The binder covers a patch where helices and loops of the target bring together valine, methionine, tryptophan and leucine side chains, bordered by charged residues and exposed backbone. The target is an antitoxin Xre/MbcA/ParS-like toxin-binding domain-containing protein from Verrucomicrobiota.

Target sequence: MATVTKTKKSITAHPAFGTFRFSHRGARDYASLLQLYRDTFHLPQPMLVRLTGFSPRSVAKWGQGEAPSLKQEKALVEMDRLLDGLARVMEPAQVGRWLKQPNTAFDGSTPLQVVERGEIDRIWRMLYDLESGQPG

The starting design is a helical minibinder of 64 residues: SEVKRELISIFVELGLGAEEEEGRALYREFKRLQAENASDEELRALLEKVKASKDYKRFKELIQ

All structures, and every rise or fall in binding, are computed predictions that no experiment has checked. Each candidate is made from the template, the best design so far, and compared with it. Below, residues numbered up to 64 are the binder's, and higher numbers are the target's.

The first candidate carries I8R in the binder's first helix, where Ile8 rests against the target's Val89 and Leu130. Predicted affinity increases greatly, and this becomes the template. Arg8 keeps the Leu130 contact, while Arg5 gains a salt bridge to Glu91 and a hydrogen bond to the Met90 backbone, and the backbones of Ser9 and Val89 pair. The benefit may come from the helix settling differently, since the new bonds belong to neighbors.

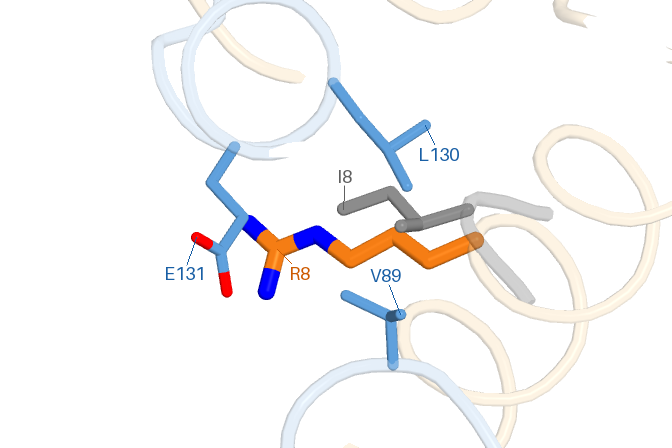
I8R beside the target's Val89, Leu130 and Glu131, with the old side chain gray, the new one orange and target residues blue. Throughout, dashed lines are the polar contacts of just the one model drawn; the discussion ignores those that don't recur across predictions.

Next come Y27N and I63Q. Tyr27, in the second helix, lies on Leu130 and hydrogen-bonds to Asp129 and the backbone of both; Ile63, in the fourth, touches Arg97. The pair scores far below the template, and no reliable bound arrangement emerges. Asparagine may be too short to replace tyrosine, though either change could be responsible.

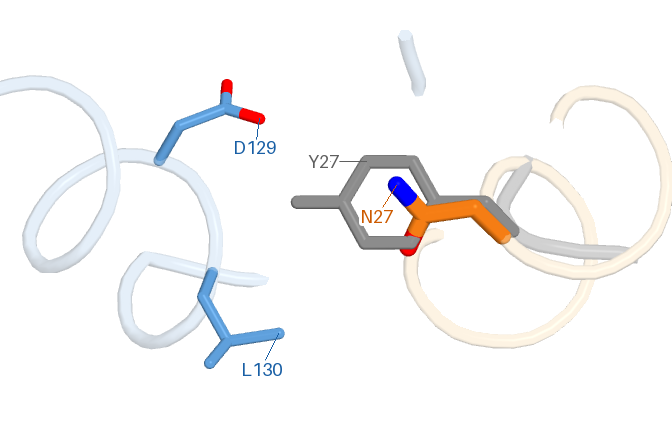
Y27N laid onto the template's pose, near the target's Asp129 and Leu130.

R28L replaces a second-helix arginine that has no consistent contact with the target. The calculation strongly disfavors it and cannot place the binder with confidence. Interface contacts do not explain this loss.

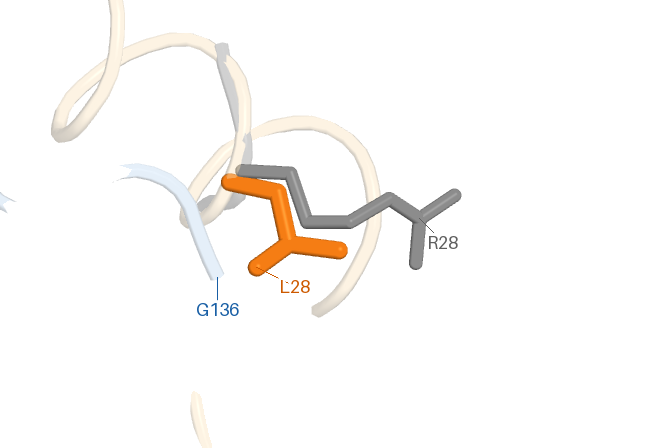
R28L laid onto the template's pose, with the target's Gly136.

Another candidate combines E19T, Y27N and Q34Y. The loop residue Glu19 touches Thr104, Tyr27 holds Asp129 and Leu130, and Gln34 in the second helix hydrogen-bonds to the Leu130 backbone and meets Gly133. Predicted affinity decreases sharply, leaving the pose uncertain. Disturbing the second helix's hydrogen bonds is a plausible cause.

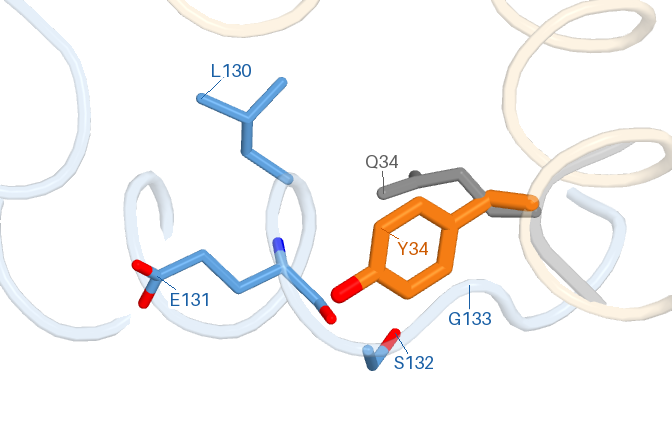
Q34Y laid onto the template's pose, beside target residues Leu130 to Gly133.

L16R alters the loop after the first helix, where Leu16 sits against Met126 and Leu130. It is predicted to weaken binding greatly. Arg16 forms a salt bridge with Asp129, but Lys31 loses its own and Tyr27 loses a hydrogen bond to that aspartate. Despite new hydrogen bonds from Arg8 and Gly17, arginine appears to sacrifice nonpolar packing only to compete for an occupied partner.

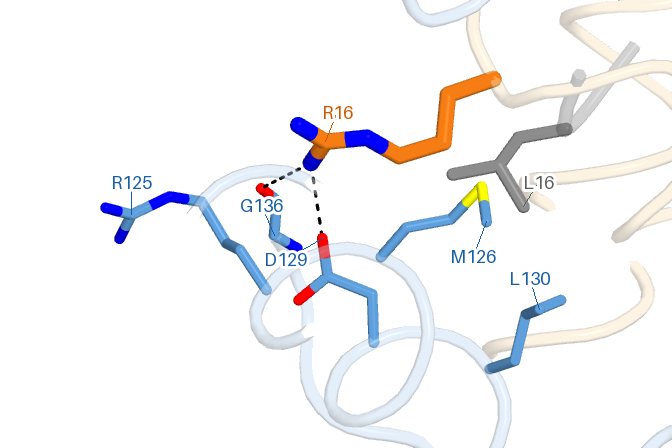
L16R among the target's Met126, Asp129 and Leu130.

K31L replaces the second-helix lysine that pairs with Asp129, touches Gly133 and hydrogen-bonds to the Gln134 backbone. This candidate scores far below the template and has no dependable pose. Leucine offers neither charge nor a side-chain hydrogen bond, which probably matters along this polar edge.

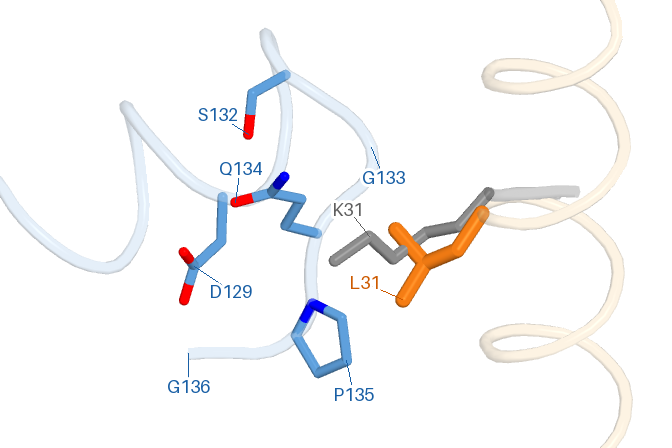
K31L with the target's Asp129, Gly133 and Gln134.

L16R and Q34Y now appear together, replacing the leucine on Met126 and Leu130 and the glutamine bonded to the Leu130 backbone. The combination is strongly disfavored by the calculation, with no trustworthy placement. L16R was costly alone, so the tyrosine's share remains unknown.

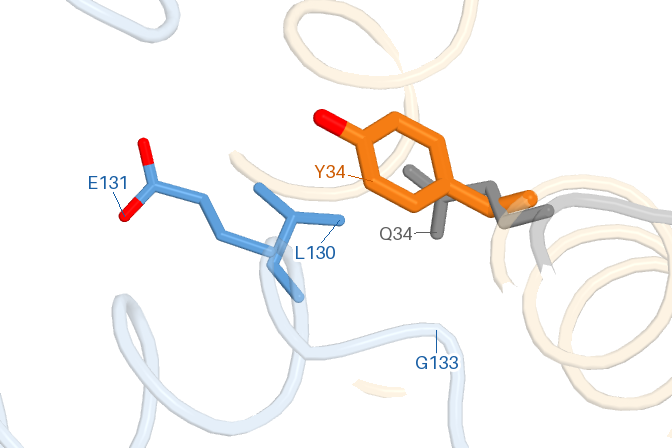
Q34Y laid onto the template's pose, near the target's Leu130, Glu131 and Gly133.

V12I comes with I63T. Val12, in the first helix, nestles among Val89, Met90, Trp98 and Met126, its backbone bonded to Trp98 and Asn103; Ile63 leans on Arg97. The pair is predicted to strengthen binding, and both changes enter the template. Ile12 keeps the backbone bonds and reaches Leu130 in place of Val89, while Thr63 only grazes Arg97. At Thr104, an Ala18 contact appears and a Leu14 backbone bond disappears. An extra methyl group may fill the hydrophobic pocket better, but neither change is tested alone.

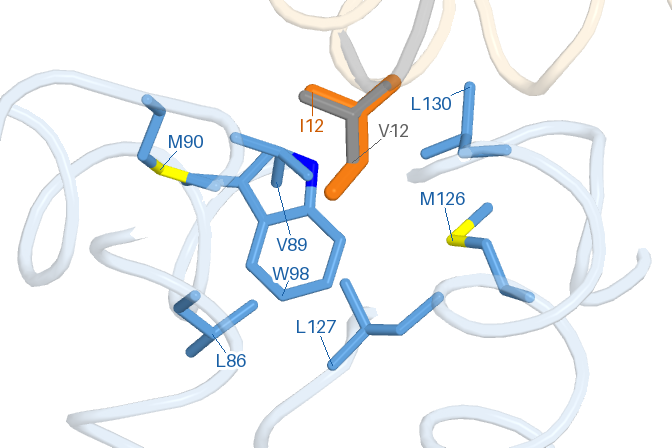
V12I surrounded by the target's Val89, Met90, Trp98, Met126 and Leu130.

The next candidate has F11L, I12L and E19D. Phe11 brushes Leu130, Ile12 occupies the pocket, and Glu19 touches Thr104. Predicted affinity decreases. Yet Leu12 adds Val89 and Leu127 as partners, the other replacements keep their contacts, and Ser9 and Glu13 gain some, although Ala35 leaves Gly133. The contacts offer no clear explanation: touching more residues need not mean a better fit.

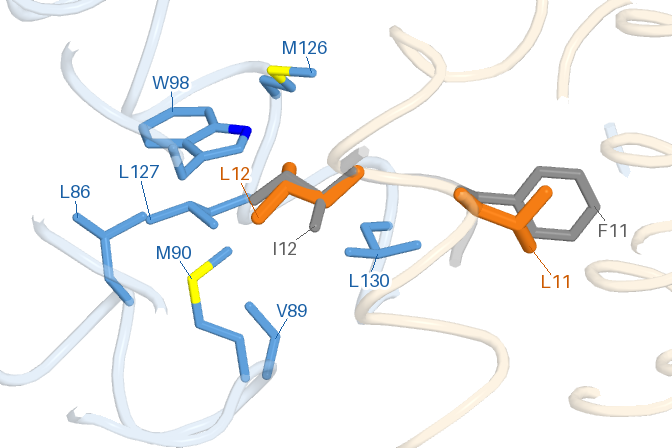
I12L and F11L near the target's Met90, Trp98, Leu127 and Leu130.

L14Q and L16V change one leucine that skims Thr104 from the first helix and another that covers Met126 and Leu130. The result scores far below the template. Both new residues keep those partners, but the backbone bonds from Ser9 to Val89 and Ile12 to Asn103 vanish, as does Glu13's salt bridge to Arg97. One or both leucines may help position the helix.

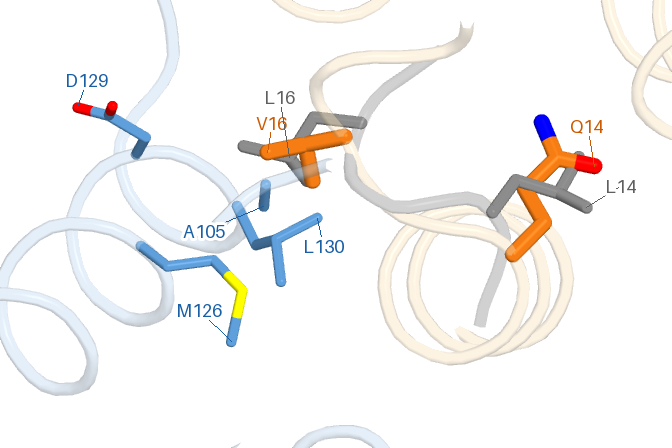
L16V and L14Q with the target's Ala105, Met126, Asp129 and Leu130.

E13I, A18S and Q34E act on Glu13's salt bridge to Arg97, Ala18's contact with Thr104, and Gln34's bonds to the Leu130 and Ser132 backbone. Predicted affinity falls steeply. Ile13 and Ser18 hardly reach the target, Glu34 merely rests on Gly133, and Lys31 loses its salt bridge, though the binder's C-terminal end gains backbone bonds. Glutamate cannot donate hydrogen bonds as glutamine does, and nearby Asp129 and Glu131 may repel it.

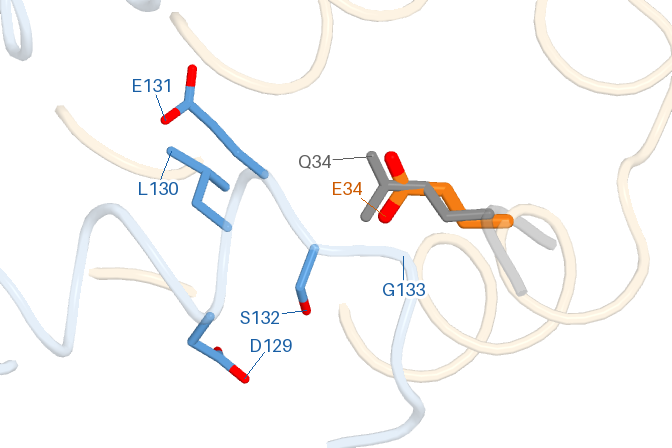
Q34E alongside target residues Asp129 to Gly133.

R8K, I12F and A18S follow. In this template Arg8 touches Val89, Leu130 and Glu131 and bonds to the Glu131 backbone, Ile12 fills the pocket, and Ala18 meets Thr104. The calculation disfavors the trio. Lys8 forms a salt bridge with Glu131, but Arg5 loses the one with Glu91, and Ser18 scarcely meets Thr104. Phe12 reaches more pocket residues while losing its backbone bonds, suggesting that the ring displaces the helix.

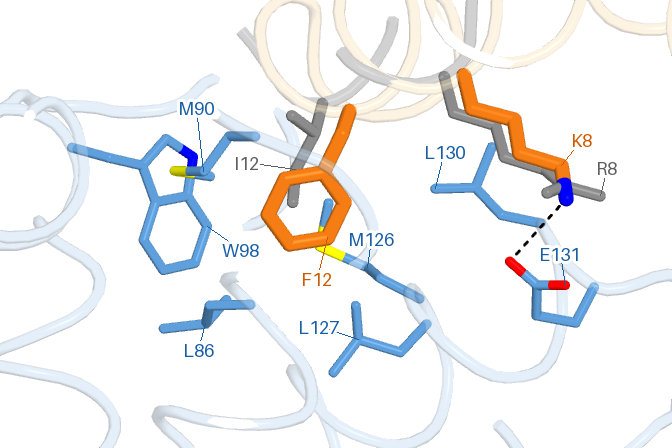
I12F and R8K among the target's Met90, Trp98, Leu130 and Glu131.

S9H, E13V and E36N are tried together. Ser9 pairs its backbone with Val89, Glu13 bridges to Arg97, and Glu36 has no lasting target contact. This candidate scores above the template and replaces it. His9 keeps the backbone bond and adds packing against Met90 and Gln94, Val13 only brushes Trp98 and Asn103, and Asn36 stays out of the interface. Arg5 also gains packing, and the Leu62 backbone bonds to Gln101. These gains may outweigh the lost salt bridge, though no single change can be credited.

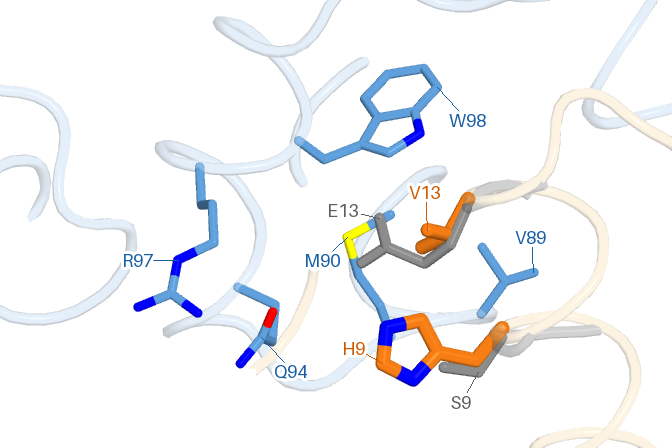
S9H and E13V near the target's Val89, Met90, Gln94, Arg97 and Trp98.

I12Y, L16V and A18V alter the pocket isoleucine, the leucine on Met126 and Leu130, and the alanine on Thr104. Together they are predicted to weaken binding greatly. The binder adopts a different pose, with all three new residues near Thr104 and Tyr12 away from Val89, Met90 and Leu130. The pocket may not accommodate a large ring with a polar tip.

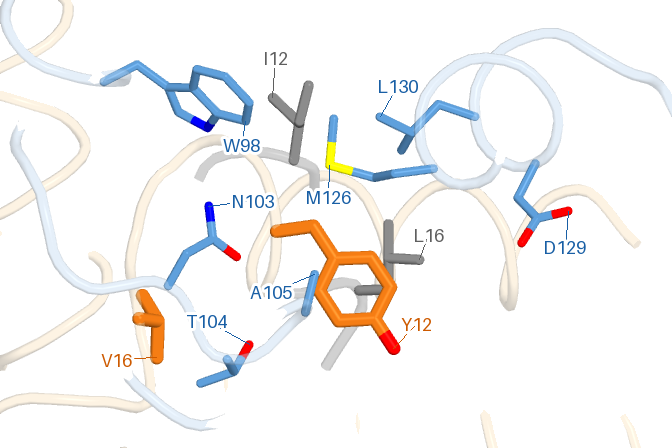
I12Y and L16V with the target's Trp98, Thr104, Met126 and Leu130.

L62Q changes a fourth-helix leucine that lies against Gln101 and bonds to it through the backbone. Predicted affinity drops sharply, and no convincing pose is found. Glutamine has the same backbone, so the loss probably involves leucine's packing, against the target or within the binder.

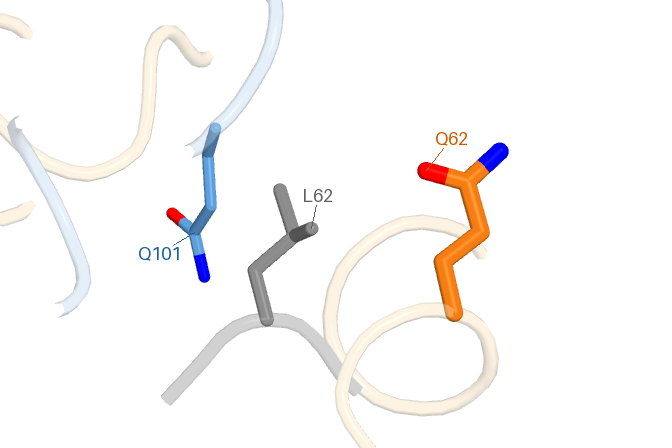
L62Q laid onto the template's pose, beside the target's Gln101.

H9I and L14Q replace the histidine that engages Val89, Met90 and Gln94 and the leucine that skims Thr104. The calculation strongly disfavors them and leaves the binder's position unresolved. Both candidates containing L14Q fare badly, hinting at a structural role for Leu14 without isolating it.

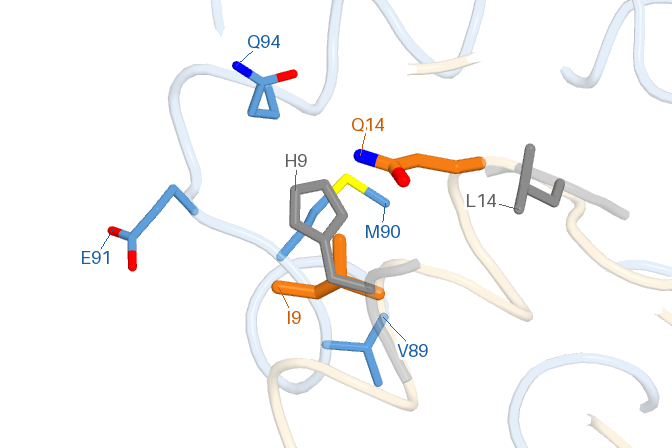
H9I and L14Q laid onto the template's pose, with the target's Val89, Met90, Glu91 and Gln94.

The best design carries I8R, S9H, V12I, E13V, E36N and I63T. It scores far above the starting design, and its interface is predicted with confidence.

Final sequence: SEVKRELRHIFIVLGLGAEEEEGRALYREFKRLQANNASDEELRALLEKVKASKDYKRFKELTQ

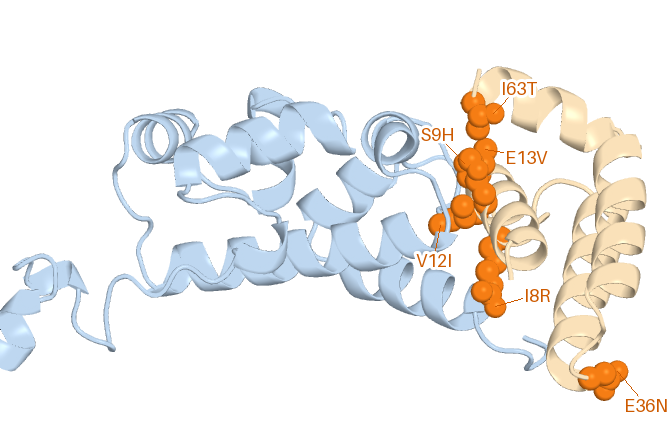
The whole final complex, with the target pale blue, the binder pale orange and side chains that differ from the start as orange spheres.

For this target, the predictions favor an aliphatic center. Binder Ile12 sits among the target's Val89, Met90, Trp98, Met126 and Leu130, its backbone bonded to Trp98 and Asn103, with Leu16 alongside. On the same helix as Ile12, they favor Arg8 by Leu130 and Glu131, the only gain traced to a single change, with Arg5 reaching Glu91 and His9 covering Met90 and Gln94. Along the target's Asp129 to Gln134, they favor hydrogen-bond donors: Tyr27, positively charged Lys31 and neutral Gln34. Leu62 supports the interface at Gln101, whereas a salt bridge from position 13 seems dispensable.

Single changes argue against arginine at binder position 16, leucine at 28 or 31, and glutamine at 62. Combined changes argue, less firmly, against leucine or aromatic rings at 12, glutamine at 14, valine at 16, serine at 18, asparagine at 27, and glutamate or tyrosine at 34. Even a residue with little target contact, such as Arg28, should not be assumed free to change.